The surface this binder covers is a patch of helix, loop and strand on a HAD family hydrolase from Alphaproteobacteria, where acidic side chains lie beside nonpolar ones. The binder is a nanobody, numbered sequentially along its chain rather than by an antibody scheme. All structures and binding outcomes here are computer predictions, not measurements.

Target: MTVSIALFDLGHVVLDWEPSRLYTKIFDDAAARDHFLGEICTMDWHTRHDAGASFAENATSLIAQHPQYEGEIRAWGTRWMEMFDGYVDGTAELIERLDARGVPLYALSNMPSDPWEEMLAHFEVLQRFRHVVISGDLKMVKPDPAIYRHALEAIGGPEPETVLFIDDRESNIAAADALGFATHHFTGAAGLEAALEAHGLL

Starting nanobody: EVQLVESGGGLVQPGGSLRLSCAASGGLSSLYSIGWFRQAPGKEREFVAAIRLRYGRTAYADSVKGRFTISADNSKNTAYLQMNSLKPEDTAVYYCAKQNFRGNLDWGQGTLVTVSS

Here is the predicted structure of the unmutated complex.
């Protein structure tokens, strides 16, 4: 067992995040909500935050195209925390157990830069990470190899084979594997617990 | 270890201004970010503003955007919160908070701001 470090994704691994959670509160009609999320606040639009756009900059450009939706577009940033329903079941408990055993914990997340400090204060388990690599701060995103190399540098330059990269997206896992990381494709806390035990981290 | 000491709180009338200071005894260069939270009586602590020191990015709670400005002066190892157009709702104990590169969020002791006519 050569693995000694855990590198976590956040969204859908640690934190239960869904934009539709906010927009179900804003739109009474599911068809209107689905139209808005599919055609206005699209995946292409909001992943610009992951690549370094601020909430304000990105909202302004979209509002210029869809002024009728100004309030709904701004809510992405002003009501960001309402997109969360706490933690993904079981992961926070595993993180606490790893920390108690002295396992070095880090995170690598495709996410906006803007909300980090508010999230850190609200989701206390995030404070168990020695460092969190945020794509929006770096203008690099998973699965680009550059952000993985940055993460290794931030950890102190370990051999990739000593780092267990935990992520729910196959493309992110494939990129880490190609760079020599140990990997776990997250599908739930029971599978993660088994993988952590198999690596001797738990 | 960086210690945080807040100052600049006090009593001010609505519409007034205050400038809070947060002195970081070990310096700002070792920090990822520094920011401000506040806690009104009987309420949960809430985010106010933060600055990412290496990237120069700022973030603000919606309730203070346009009225408050966060800044940092590396030569004085101090972060500042300029608070303009103060409202009674801004009454709270204001806490400086820092994050070093280890991911911890650590707090100062707080400074009271009272906005009252």
């Amino acid at each position: 067992m050569t693995v000694s470090i855990a590198l976590f994704d956040l969204g859908h691994v640690v934190l239960d995040w869904e934009p539709s959670r906010l927009y179900t509160k804003i739109f009474d009609d599911a068809a209107a909500r689905d139209h808005f999320l599919g055609e206005i606040c699209t995946m292409d639009w909001h992943t610009r935050h992951d690549a370094g756009a601020s909430f304000a900059e990105n909202a302004t450009s979209l509002i210029a195209q869809h002024p009728q939706y100004e309030g709904e577009i701004r809510a992405w940033g002003t009501r960001w925390m309402e997109m969360f329903d706490g933690y993904v079941d079981g992961t926070a408990e595993l993180i606490e157990r790893l920390d108690a055993r002295g396992v070095p914990l880090y995170a690598l997340s495709n996410m906006p830069s803007d909300p980090w400090e508010e999230m850190l204060a609200h989701f206390e388990v995030l404070q168990r990470f020695r460092h969190v690599v945020i794509s929006g701060d770096l203008k690099m995103v998973k699965p680009d190899p550059a952000i993985y190399r940055h993460a290794l540098e931030a950890i102190g330059g370990p051999e990739p084979e000593t780092v267990l990269f935990i992520d729910d997206r196959e493309s992110n896992i494939a990129a880490a594997d190609a760079l020599g990381f140990a990997t776990h494709h997250f599908t739930g806390a029971a599978g993660l617990e088994a993988a952590l035990e198999a690596h001797g981290l738990l | 270890e960086v210690q945080l000491v807040e100052s600049g709180g006090g009593l001010v009338q609505p519409g007034g201004s205050l400038r809070l200071s947060c002195a970081a005894s070990g310096g700002l260069s070792s920090l990822y970010s520094i920011g401000w939270f506040r806690q009104a009586p009987g309420k949960e602590r809430e985010f106010v503003a933060a600055i990412r020191l290496r990237y120069g990015r700022t973030a603000y709670a919606d309730s203070v955007k346009g009225r408050f400005t966060i800044s940092a002066d590396n030569s004085k190892n101090t972060a500042y919160l300029q608070m303009n157009s103060l409202k009674p709702e801004d009454t709270a104990v204001y806490y400086c908070a820092k994050q070093n590169f280890r991911g911890n969020l650590d707090w100062g002791q707080g400074t009271l701001v009272t906005v009252s006519s």

At the outset, the binder's S33, F37, F47, A50 and R52 gather around the target's E117. Its Y32 and Y55 reach the target's D137, while CDR3 runs past W116, L120, R130 and H131. Mutations are always in the binder, and each design is built on, and compared with, the best design so far.

Variant A50K is predicted to behave as a poorer binder. A50, in CDR2, rests against the target's E117, and with lysine there the complex has no reliable pose. A positive charge looks attractive beside glutamate, but the binder's R52 already pairs with E117, and a long side chain probably lacks room.

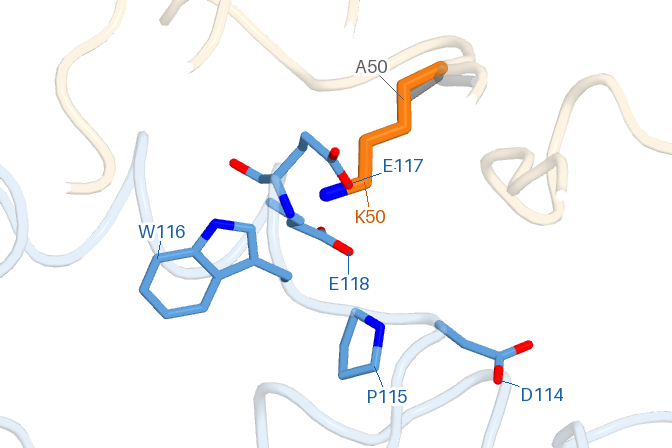
A50K laid onto the earlier pose near the target's D114 to E118, with the old side chain gray, the new one orange and target residues blue. These views use one predicted model apiece and draw its polar contacts as dashes; the text goes by what most predictions agree on, which may be fewer bonds.

Predicted engagement of the target wanes with F101M+L105T. In CDR3, F101 lies against the target's H131, and L105 against L120 and A121. The variant cannot be placed with confidence. Losing a flat ring or shortening a nonpolar side chain could each be responsible.

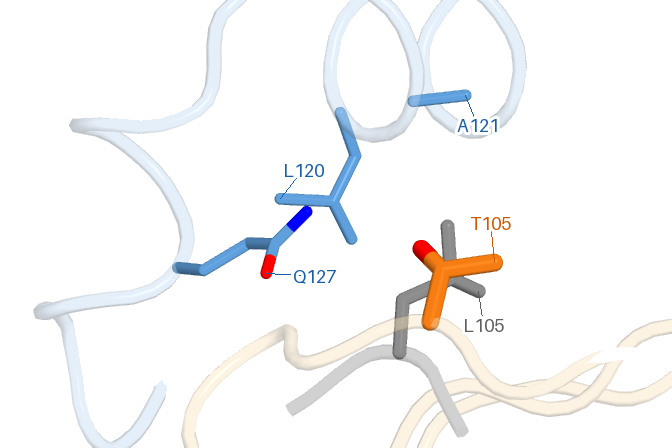
L105T beside the target's L120, A121 and Q127.

The Y55G variant is one to drop, as it is expected to bind worse. The CDR2 tyrosine covers the target's D137 and L138, and no dependable pose emerges without it. Glycine removes that packing surface and may also loosen the loop.

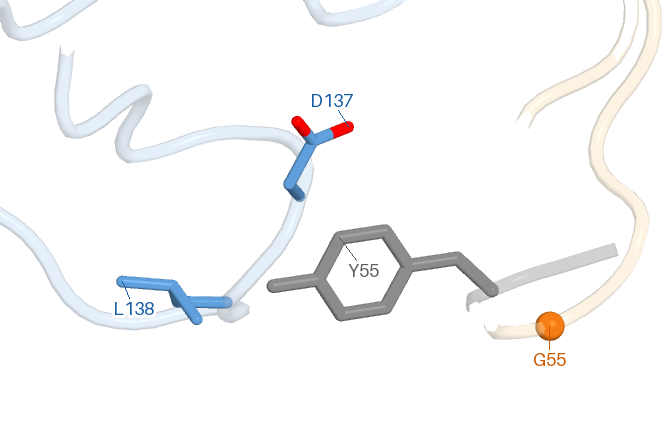
Y55G laid onto the earlier pose, with the target's D137 and L138.

Swapped into the best design so far, Y32R+R52Y impairs predicted binding. Y32, in CDR1, touches the target's H131 and hydrogen-bonds to D137. R52, in CDR2, forms a salt bridge with E117 and a hydrogen bond to the S113 backbone. The variant's placement is uncertain, but tyrosine cannot supply that salt bridge, a plausible cost.

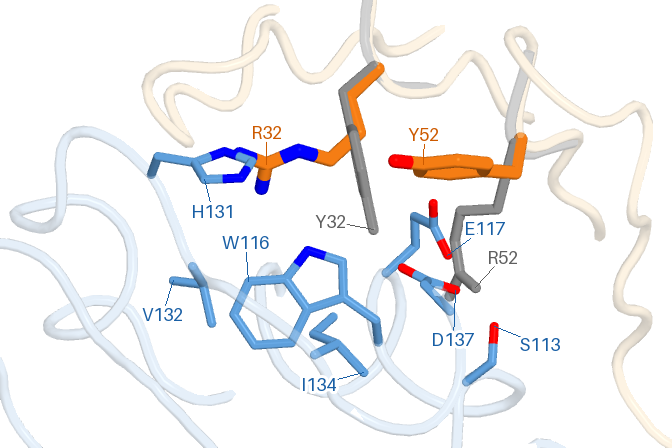
R52Y and Y32R laid onto the earlier pose, near the target's S113, E117, H131 and D137.

Under R102S+L105Q, computed affinity goes down. R102, in CDR3, holds the target's R130 backbone to backbone, a bond serine could in principle keep. Glutamine puts a polar amide where leucine met L120 and A121. That makes L105Q a suspect, though the paired mutations and an unsettled pose leave the question open.

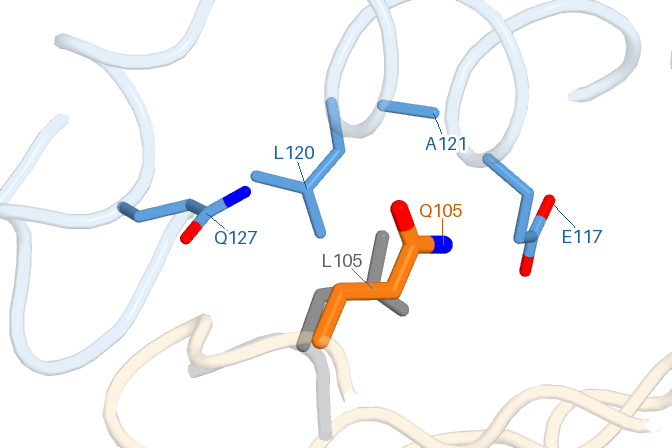
L105Q with the target's E117, L120, A121 and Q127.

L105Y comes out weaker in prediction than the best design so far. Leucine's fit against the target's L120 and A121 gives way to no convincing arrangement. This mutation stands alone, and it suggests that the spot suits a compact aliphatic side chain better than a long ring.

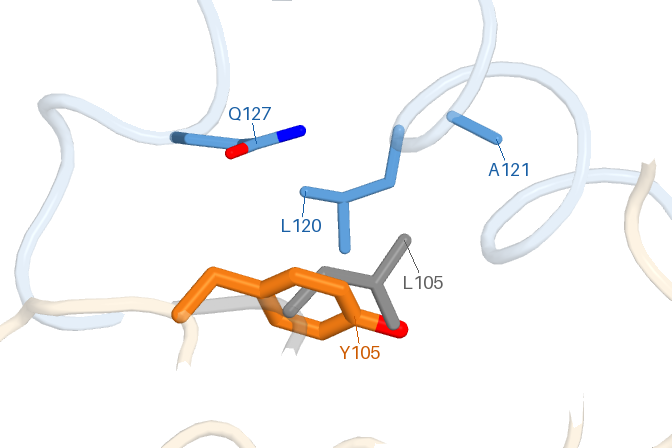
L105Y next to the target's L120, A121 and Q127.

Variant A50G+R57E is modelled as a compromised binder, with no clear docking position. Glycine removes the methyl group that touches the target's E117. R57, also in CDR2, leans on S113 and hydrogen-bonds to the G52 backbone. Glutamate cannot donate that bond and brings negative charge toward an acidic surface, so either mutation may hurt.

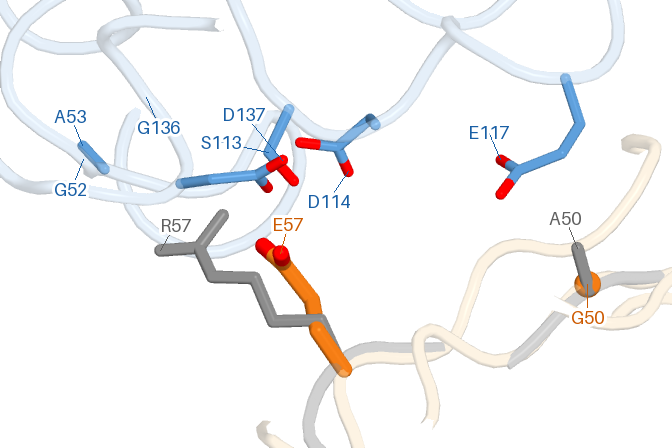
R57E and A50G laid onto the earlier pose, near the target's G52, S113, D114 and E117.

With Y32R+F101L, predicted engagement persists about unchanged, and the starting design stays in place. R32 gives up tyrosine's bond to the target's D137 but hydrogen-bonds to H131 and the R130 backbone. L101 only grazes R130. The binder's R102 and G103 lose their backbone bonds to R130, and Q99 stops packing on W116. Gains and losses seem to cancel. Since Y32R is tolerated here, R52Y becomes the likelier problem in the earlier pair.

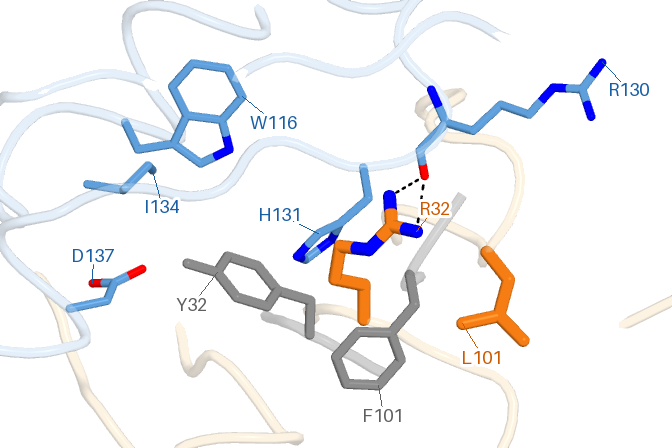
Y32R and F101L among the target's W116, R130, H131, I134 and D137.

The Y55W+N104R variant is a keeper, predicted to bind better, and becomes the best design so far. W55 lies on the target's D137 but no longer on L138, and the binder's Y32 gains packing on D137. In CDR3, N104 merely brushes Q127, whereas R104 sits near the like-charged R128. These contacts do not readily explain the gain, and neither mutation can claim it alone.

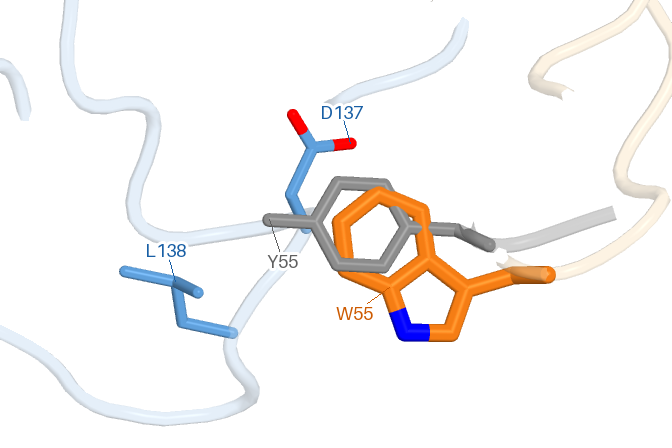
Y55W against the target's D137 and L138.

Introducing Y32Q+R52S sharply impairs modelled binding, leaving no trustworthy pose. Glutamine replaces the ring that packs on and hydrogen-bonds to the target's D137. Serine is uncharged and probably too short to reproduce arginine's E117 salt bridge or its bonds to the S113 and D114 backbone.

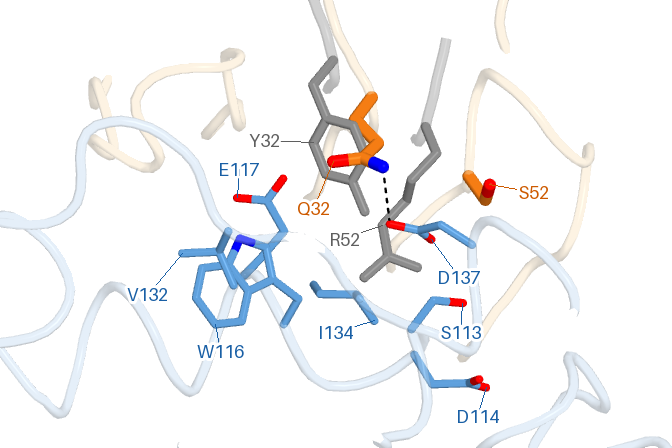
R52S and Y32Q near the target's S113, D114, E117 and D137.

Under A50H+R104T, expected affinity falls steeply, and the binder finds no settled position. Threonine removes a like charge near the target's R128, which should be harmless on electrostatics alone. Histidine, like lysine before it, may crowd alanine's place against E117, although the pair does not isolate that effect.

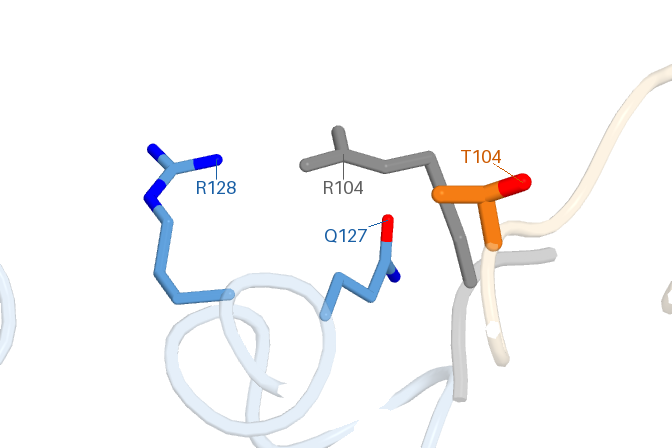
R104T beside the target's Q127 and R128.

Set against the best design so far, R52E is predicted to be far weaker. The modelled complex is unreliable, but the chemistry is suggestive: glutamate turns attraction to the target's E117 into repulsion and cannot donate bonds to the S113 and D114 backbone. This single mutation is the clearest evidence for arginine here.

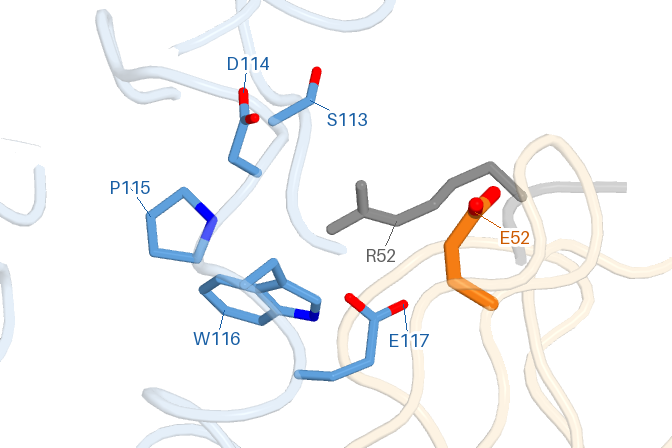
R52E with the target's S113 to E117.

Variant R102P behaves as a greatly improved binder in prediction and is carried forward. Arginine lay on the target's R130, with backbone bonds to R130 and H131. Proline instead nestles against W116, V132 and I134 and makes a backbone bond with V132. The binder's Y32 gains W116 and L105 trades A121 for Q127, while R57 leaves S113 and F101 loses a backbone bond to H131. Proline's rigid, nonpolar ring probably both fills a hydrophobic patch and steadies CDR3.

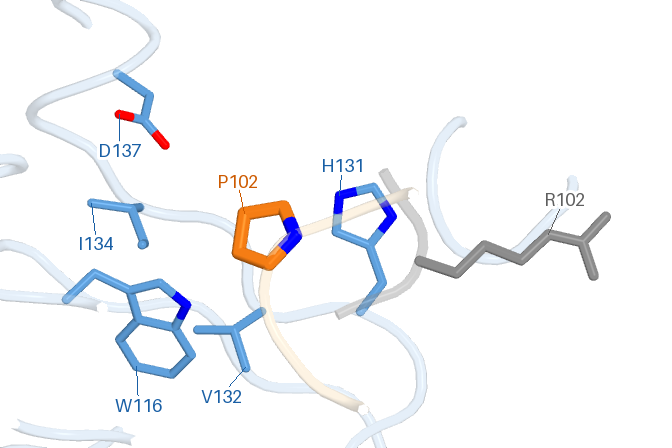
R102P, with the old binder laid onto the new pose, by the target's W116, H131, V132, I134 and D137.

Computed engagement intensifies with S30D+W55Y, making this the best design so far. The restored tyrosine covers the target's L138 as well as D137. The binder's R52 gains a bond to the D114 backbone and loses a salt bridge with D137. Position 30, in CDR1, has no lasting target contact before or after. Tyrosine's broader contact may help, but an indirect contribution from D30 cannot be excluded.

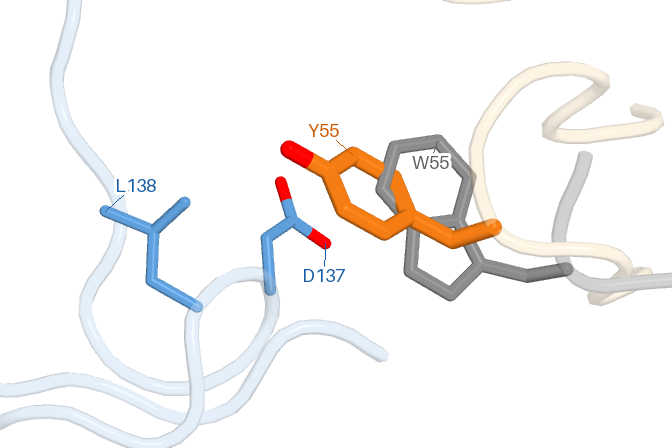
W55Y against the target's D137 and L138.

G103Y is a variant to discard, predicted to bind far worse. This CDR3 glycine sits lightly against the target's W116, L120, L126, Q127, F129 and V132. So many near neighbors suggest a tight space, and with tyrosine no credible pose is found. The ring probably clashes, or the loop needs glycine's backbone freedom.

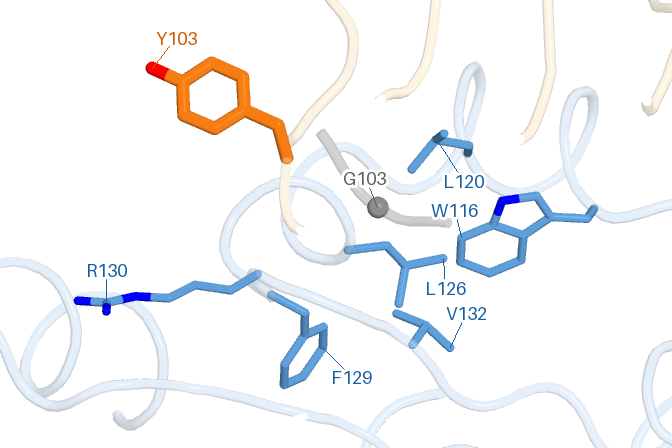
G103Y laid onto the earlier pose, among the target's W116, L120, L126, F129, R130 and V132.

Swapped in together, Y55H+P102L greatly reduces predicted binding. H55 hardly reaches the target's D137 and loses L138. L102 leaves W116, V132 and I134, forfeits the backbone bond, and only skims F129 and R130. The binder's Y32 loses W116, F47 loses E117, and L105 shifts from Q127 back to A121. Leucine's departure suggests that proline's shape matters beyond being nonpolar, though H55 may share the blame.

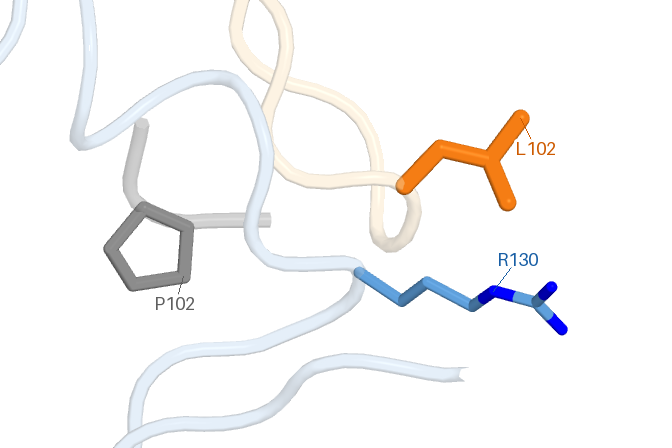
P102L, with the old binder laid onto the new pose, beside the target's R130.

The best design overall carries S30D+R102P+N104R, with tyrosine back at position 55. It is predicted to bind far better than the start, through a confidently modelled interface.

Final nanobody: EVQLVESGGGLVQPGGSLRLSCAASGGLSDLYSIGWFRQAPGKEREFVAAIRLRYGRTAYADSVKGRFTISADNSKNTAYLQMNSLKPEDTAVYYCAKQNFPGRLDWGQGTLVTVSS

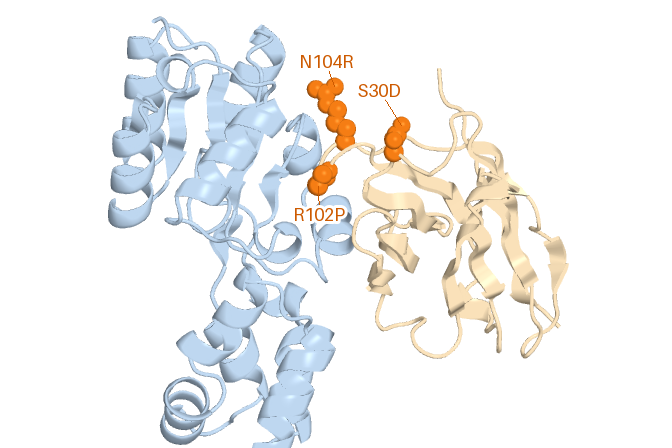
The final complex, with the target pale blue, the binder pale orange and side chains that differ from the start as orange spheres.

For this target, the predictions favor a binder that answers the acidic patch with arginine: R52 pairs with the target's E117, and R57 ends up paired with D114. They favor proline at binder position 102 against the target's W116, V132 and I134, and leucine at 105 against L120. A large aromatic at 55, tyrosine in the best design, covers D137 and L138. Y32 spans W116 and D137, though it and F101 appear replaceable in the starting context, and the individual value of D30 and R104 is unresolved. The predictions argue for keeping A50 and G103 small, and against negative charge at 52, glycine at 55 and tyrosine at 105.